# Reading a nanobody interface on an acyl carrier protein

The target is an acyl carrier protein from the Bacillus cereus group, possibly one domain of a longer chain. The site is a mostly helical surface, with hydrophobic side chains in the middle and acidic ones around the edge.

Target sequence: MKSISNINDTIQKFVVEIEPRNQLPLELNSNFIDDLWFDSLSFIALIVSIETEYDIEINPENLVLDEIKTIEDLSILIFNTLKEKE

Starting nanobody (VHH): QVQLVESGGGLVQTGDSLRLSCAASGRTDSIVAAGWFRQAPGKERELVAAIVVSRGTEYYADFAKGRFTISRDNAKNMLYLRMSSLKPEDTAVYYCAAEARNSGSSRPTYYRYWGQGTQVTVSS

In silico complex, binder last:
């Protein structure tokens, strides 16, 4: 099972690939829209990258932007999704 | 290397339906996600709907749920937004957008493409 720390690192890598204005290391409380220059389409691109990386499907209903705002929020969602897959 | 051209905007009345079209050309095989954004005067550009190319997964803003439908015609490289039950607050310039992934890079890079926008005006 992937650790939260590993998932955080993977998310940060994808964030920089999708939006190169960001530079590692990123803060876990960084907000995708407010801090990381993301919009909803770049956020969807991030989700696609994660789904491919971990061979998972993330239910769009779990991607409510009011609740998934930061790197940490997304990491926890991914961790729980992987845990349930086991 | 992707071009997007919107059409189908216009002046309509409250309660009307309208379909927006977005023609994609160029390296369209690089597109991983596409969507519609809108921008009303004095407001920031906001997502309306998006679709994941590989799986067809659809995402909608809360204001669009139940009224708007995104769809894609793979063979024609067309993206559509069907808008129904239109309200004056839907008045905006609507933009087609695509996120493309550079498959020729040793490290993937992503590019954002935008259309020119099409005006939708909903009269009361």
């Amino acid at each position: 099972m992937k650790s939260i720390s590993n998932i955080n690192d993977t998310i940060q890598k994808f964030v920089v690939e999708i939006e190169p204005r960001n530079q590692l290391p990123l803060e876990l409380n960084s907000n995708f829209i407010d801090d990381l220059w993301f919009d909803s389409l770049s956020f969807i691109a991030l989700i696609v990258s994660i789904e491919t990386e971990y061979d998972i499907e993330i239910n769009p209903e779990n991607l409510v932007l009011d609740e998934i705002k930061t790197i940490e929020d997304l990491s926890i969602l991914i961790f729980n999704t992987l845990k349930e897959k086991e | 290397q992707v071009q997007l051209v919107e059409s189908g905007g216009g002046l309509v009345q409250t309660g009307d339906s309208l379909r927006l079209s977005c023609a994609a050309s160029g390296r369209t095989d690089s597109i991983v996600a596409a969507g519609w954004f809108r921008q009303a005067p004095g407001k920031e550009r906001e997502l309306v709907a998006a679709i994941v190319v590989s799986r067809g997964t659809e995402y909608y803003a809360d204001f669009a749920k139940g009224r708007f439908t995104i769809s894609r015609d793979n063979a024609k490289n067309m993206l559509y937004l069907r808008m129904s039950s239109l309200k004056p607050e839907d008045t905006a310039v609507y933009y087609c957008a695509a996120e493309a992934r550079n498959s020729g890079s040793s490290r993937p890079t992503y590019y954002r493409y935008w259309g020119q926008g099409t005006q939708v005006t909903v009269s009361s």

Numbering runs sequentially along each chain, without an antibody scheme. All structures and binding outcomes here are computational estimates, and none has been measured.

At the start, the binder's CDR2 loop meets target Ile44, Val48, Glu57, Pro60 and Leu63. CDR3 covers target Glu17, Ile18, Asp39, Leu41, Ala45 and Ser49, while framework residues Phe37 and Leu47 lie against target residues 39 to 41. Each step makes one or two swaps in the incumbent, the best design so far, and is compared with it.

## The loop margins and the target's Leu41 patch

Step 1 pairs Ile31Leu in CDR1 with Tyr111Asp in CDR3. Neither old residue touches the target steadily. Predicted affinity increases, and both swaps are carried forward. The new residues make no steady contact either, so contacts do not explain the gain, and neither swap can be credited alone.

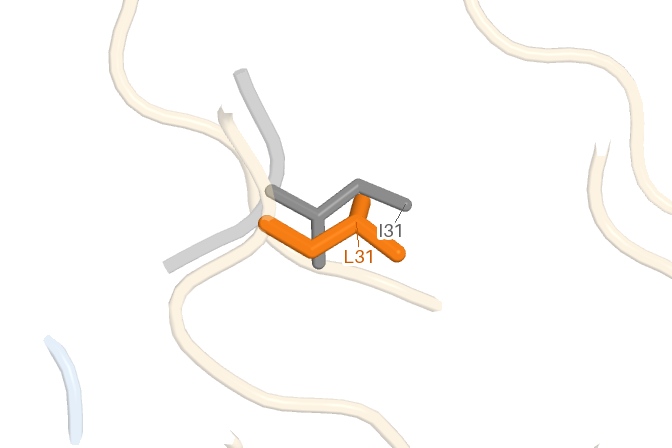
Ile31Leu, with the old side chain gray and the new one orange; target residues, blue in these close-ups, are too distant to appear here. Dashes in these pictures mark polar contacts in a single prediction; only those that persist from model to model count as bonds in the text.

Step 2 makes Ala97Asp in CDR3, where alanine grazes target Leu41. The result is a predicted loss, and the incumbent stays. Aspartate presses more closely on Leu41, but a carboxylate beside a hydrocarbon probably gives up water without gaining a polar partner.

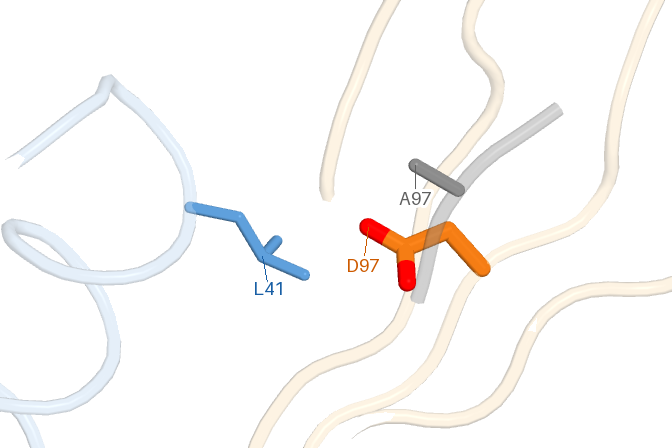
Ala97Asp beside target Leu41.

Step 3 makes Glu99Ile, also in CDR3. In the incumbent, the glutamate only brushes target Ile18, Leu41, Ser42 and Ala45. A large predicted gain follows, and this design becomes the incumbent. Isoleucine settles against Leu41 and Ala45, while binder Arg55 gains a hydrogen bond to the backbone of target Ile56 and loses a salt bridge to Glu51. The likely benefit is that a well-fitting hydrocarbon replaces a charge over a nonpolar patch.

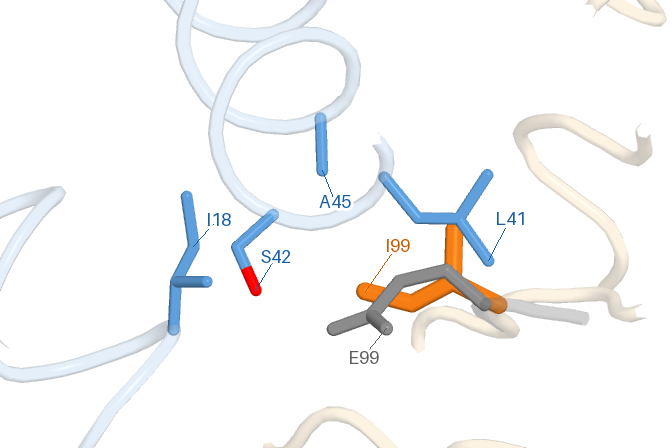
Glu99Ile with target Ile18, Leu41, Ser42 and Ala45.

## The target's central helix

Step 4 makes Ala50Gly in CDR2, where alanine lightly touches target Ile44. The swap is predicted to impair binding greatly and is dropped. Glycine still grazes Ile44, but binder Phe37 loses target Ser40, and the Arg55 backbone hydrogen bond disappears. Removing the methyl group may loosen the strand that positions CDR2.

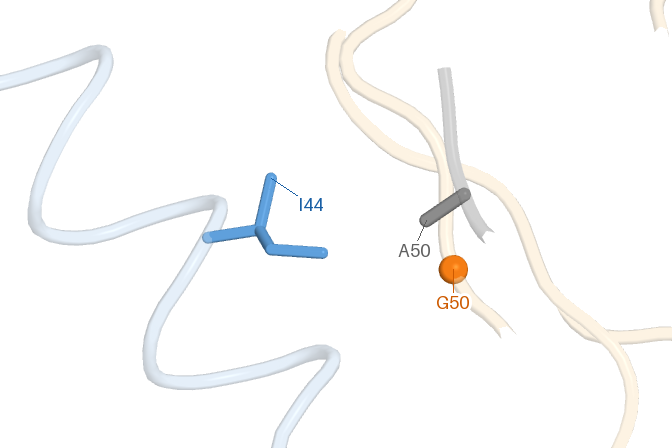
Ala50Gly near target Ile44.

Step 5 makes Val52Thr, at a CDR2 position resting on target Val48. This brings a predicted gain, and Thr52 joins the incumbent. Threonine keeps the Val48 contact; binder Val32 now reaches target Ala45, and binder Tyr59 lets go of Leu63. The similar branched shape may preserve the fit while allowing a small adjustment, but no new hydrogen bond to the target explains the gain.

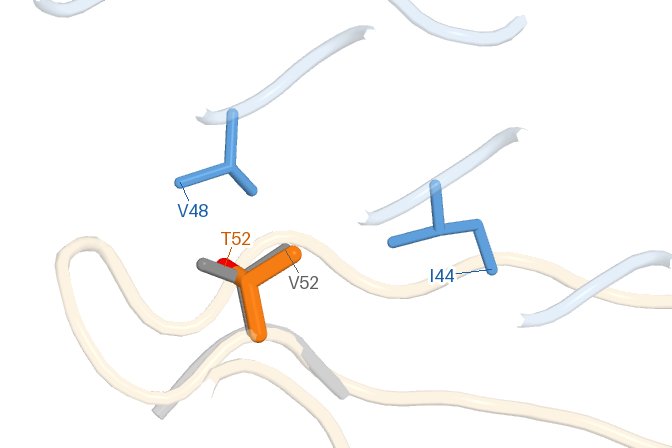
Val52Thr with target Ile44 and Val48.

Step 6 combines Ala98Trp and Ile99Leu in CDR3. Ala98 skims target Leu41, and Ile99 lies on Leu41 and Ala45. Predicted affinity decreases sharply, so neither swap is kept. Leu99 retains both partners, Trp98 finds no steady one, and binder Val32 loses target Ala45. The bulky ring may distort the loop, or leucine may fit less well; the pair cannot separate these causes.

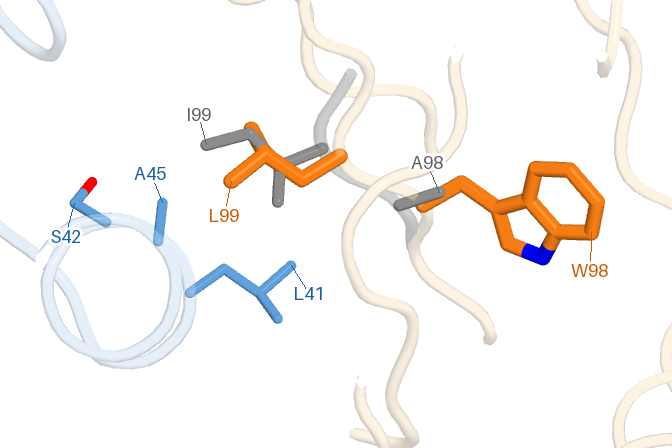
Ile99Leu and Ala98Trp with target Leu41, Ser42 and Ala45.

## The acidic rim and the surface beside Pro60

Step 7 makes Arg55Gly in CDR2. In the incumbent, arginine forms salt bridges with target Glu51 and Glu57, leans on Glu57 and hydrogen-bonds to the Ile56 backbone. The outcome is a large predicted loss, and Arg55 stays. Glycine makes none of these contacts, which suggests that a long, positive side chain anchors this acidic edge.

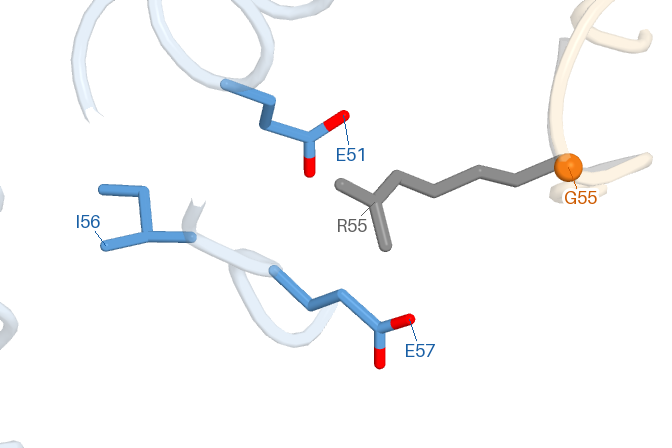
Arg55Gly with target Glu51, Ile56 and Glu57.

Step 8 joins Tyr59Ile in CDR2 to Tyr110Asp in CDR3. Tyr59 rests on target Ile44 and Pro60; Tyr110 covers target Glu17, Ile18 and Ala45 and hydrogen-bonds to Ser49. Together the swaps are predicted to impair binding, and both are discarded. The binder shifts: Ile59 meets target Ile44, Ile47 and Leu63, Asp110 only grazes Ala45, and binder Arg55 loses its Glu57 salt bridge. Losing either ring could be responsible, as could adding negative charge near target Glu17.

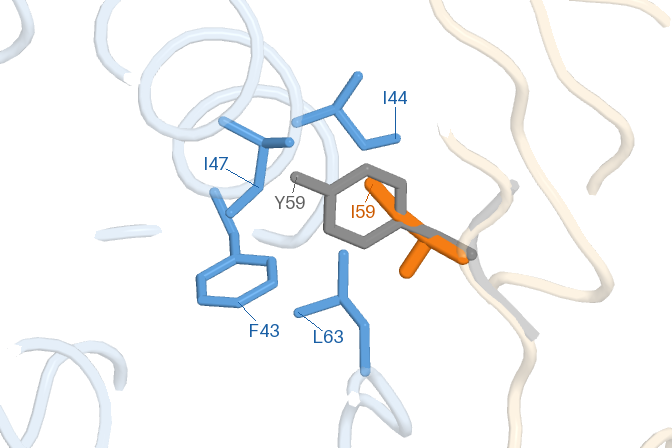
Tyr59Ile with target Phe43, Ile44, Ile47 and Leu63, the old binder laid onto the new pose.

Step 9 couples Ala50Gly with Arg112Pro in CDR3. Ala50 grazes target Ile44, while Arg112 forms a salt bridge with target Asp39 and a hydrogen bond with Ser42. Predicted affinity falls steeply, leaving the incumbent in place. Gly50 still skims Ile44, and Pro112 forfeits both polar links for a faint touch on Leu41. That plausibly hurts, but Ala50Gly alone gives a large predicted loss in step 4, so proline's share is unknown.

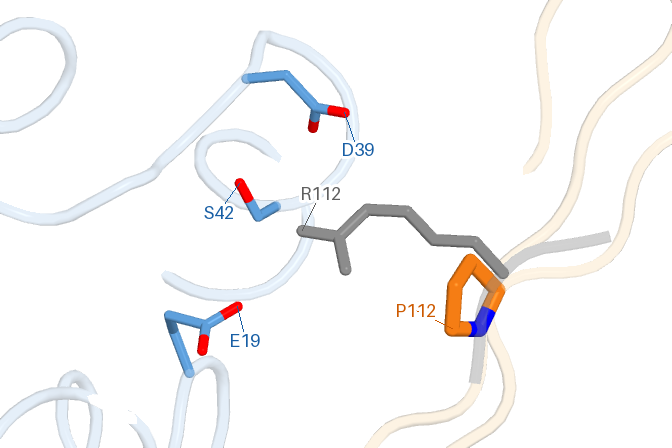
Arg112Pro with target Glu19, Asp39 and Ser42.

Step 10 makes Tyr59Leu alone, replacing the ring that lies on target Ile44 and Pro60. A large predicted loss rules it out. The binder shifts, and leucine contacts target Phe43, Ile44, Leu63 and Leu65 but not Pro60. The salt bridge from binder Arg55 to target Glu57 breaks, and binder Asp62 approaches the like-charged target Asp66. New hydrophobic contacts apparently cannot repay the disturbance elsewhere.

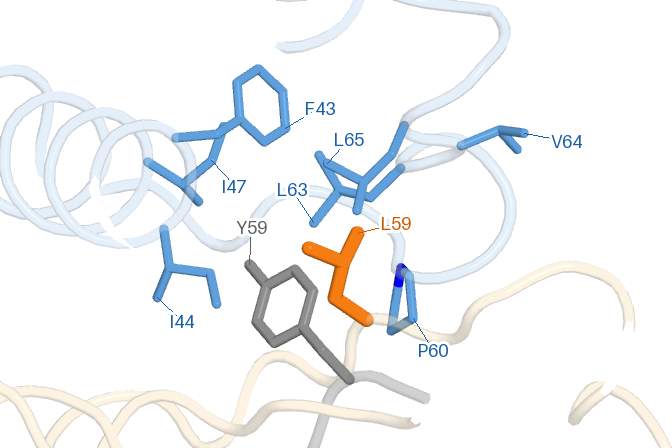
Tyr59Leu with target Phe43, Ile44, Ile47, Pro60, Leu63, Val64 and Leu65.

## Back to the central helix

Step 11 combines Ala50Asn with Pro108Trp in CDR3. Ala50 just reaches target Ile44, and Pro108 sits against target Glu17. The pair is predicted to impair binding severely and is set aside. Asn50 presses on Ile44, Trp108 only brushes Glu17, and binder Arg101 gains a salt bridge to that glutamate. A polar amide against isoleucine may be costly, as may losing proline's hold on the loop shape.

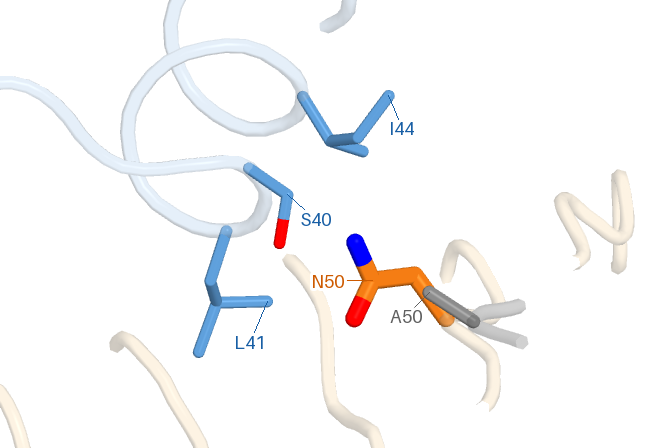
Ala50Asn with target Ser40, Leu41 and Ile44.

Step 12 makes Ile99Met, where isoleucine covers target Leu41 and Ala45. Predicted affinity decreases, and isoleucine is retained. Methionine touches the same pair, but binder Val32 loses target Ala45 and Val48. Hydrophobicity alone seems insufficient: the compact, branched isoleucine probably fits better than a long, flexible chain.

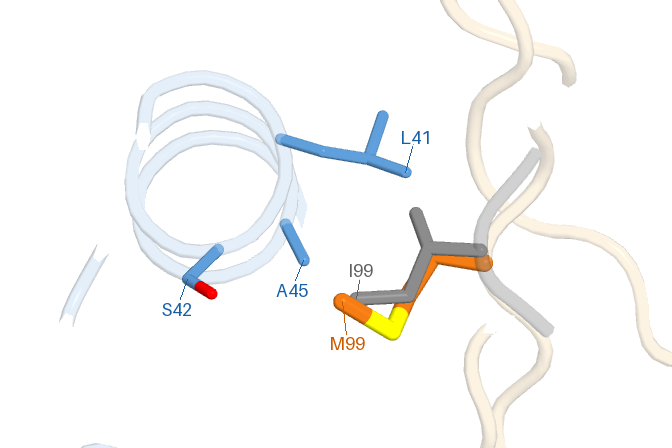
Ile99Met with target Leu41, Ser42 and Ala45.

## The Pro60 and Glu17 flanks

Step 13 pairs Tyr59Trp with Ala97Val. Tyr59 contacts target Ile44 and Pro60, and Ala97 grazes target Leu41. This gives a predicted loss, and the incumbent holds. Trp59 keeps both partners and adds target Phe43, Ile47 and Leu63, while Val97 moves against Leu41. Binder Arg101 pairs with target Glu17 but also nears the positive Lys13. Either larger side chain may crowd the interface, so wider contact need not mean a better fit.

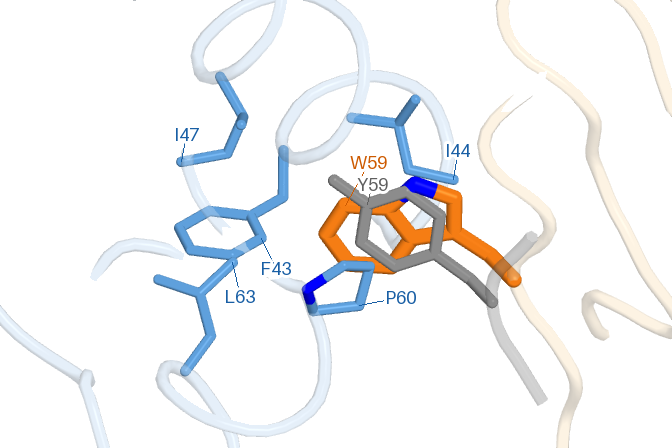
Tyr59Trp with target Phe43, Ile44, Ile47, Pro60 and Leu63.

Step 14 makes Tyr59Asn, again changing the residue on target Ile44 and Pro60. The predicted loss is large, and tyrosine stays. Asparagine leaves both partners and merely skims target Leu63 and Val64, while binder Arg55 loses its backbone hydrogen bond. A short, polar side chain probably cannot cover this nonpolar surface.

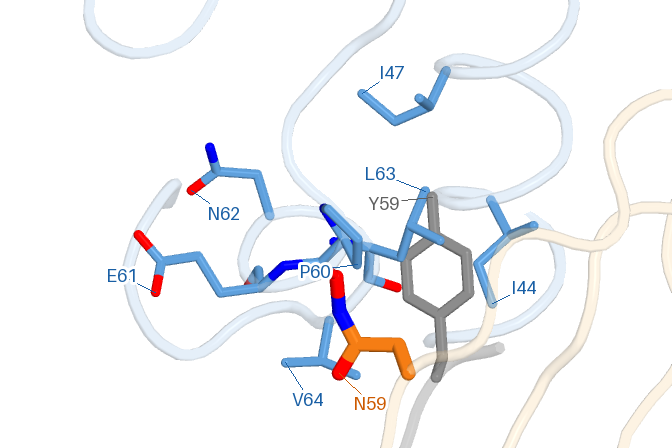
Tyr59Asn with target Ile44, Ile47, Pro60, Glu61, Asn62, Leu63 and Val64.

Step 15 makes Thr57Ile in CDR2, where threonine lies against target Pro60. Predicted affinity decreases markedly, and the swap is dropped. Isoleucine still touches Pro60, but binder Tyr59 trades that residue for target Leu63. The extra bulk may displace the tyrosine, echoing the other designs in which position 59 leaves Pro60.

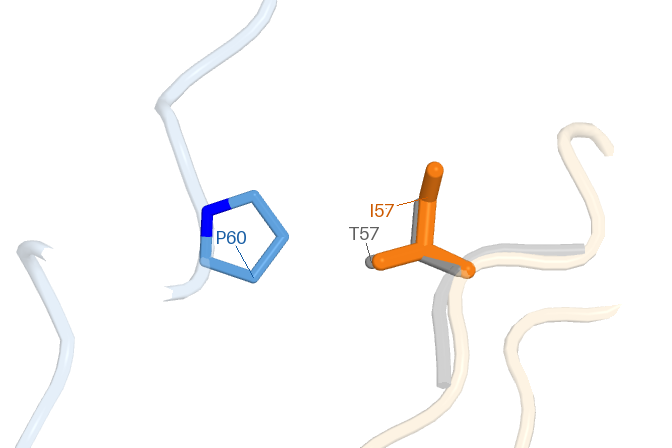
Thr57Ile beside target Pro60.

Step 16 makes Tyr110Trp. The tyrosine spans target Glu17, Ile18 and Ala45 and hydrogen-bonds to Ser49. Predicted affinity is essentially unchanged, so the incumbent remains. Tryptophan covers the same three residues and hydrogen-bonds to Glu17 instead. One aromatic hydrogen-bond donor appears able to stand in for the other.

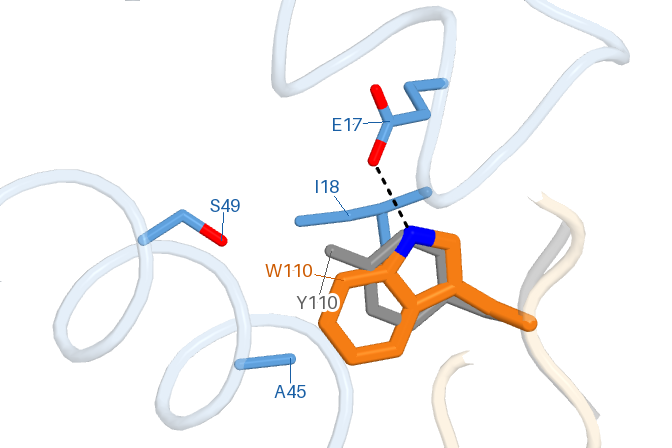
Tyr110Trp with target Glu17, Ile18, Ala45 and Ser49.

## The whole interface

The best design is the one from step 5, carrying Ile31Leu, Val52Thr, Glu99Ile and Tyr111Asp. Its interface is modelled with confidence, and it shows a large predicted gain over the start.

Final sequence: QVQLVESGGGLVQTGDSLRLSCAASGRTDSLVAAGWFRQAPGKERELVAAITVSRGTEYYADFAKGRFTISRDNAKNMLYLRMSSLKPEDTAVYYCAAIARNSGSSRPTYDRYWGQGTQVTVSS

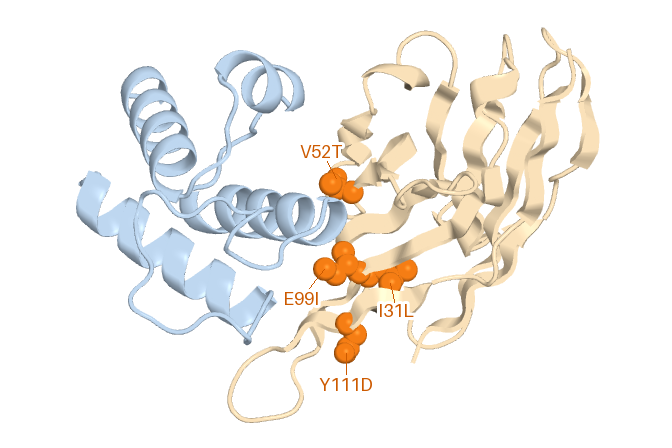
The final complex, with the target pale blue, the binder pale orange and side chains that differ from the start as orange spheres.

The predictions favor a closely fitted nonpolar center. Binder position 99 does best with isoleucine over target Leu41 and Ala45, and position 52 with threonine against target Val48. Alanine remains preferred at binder positions 50 and 97, beside target Ile44 and Leu41.

On the flanks, they favor binder Tyr59 across target Ile44 and Pro60, the small Thr57 next to it, and tyrosine or tryptophan at 110 over target Glu17, Ile18 and Ala45. The acidic rim suits positive side chains: binder Arg55 against target Glu51 and Glu57 and, on less direct evidence, Arg112 against Asp39.

The predictions argue against negative charge beside target Leu41, glycine at binder positions 50 or 55, and swaps that pull position 59 off target Pro60, even when they add contacts elsewhere.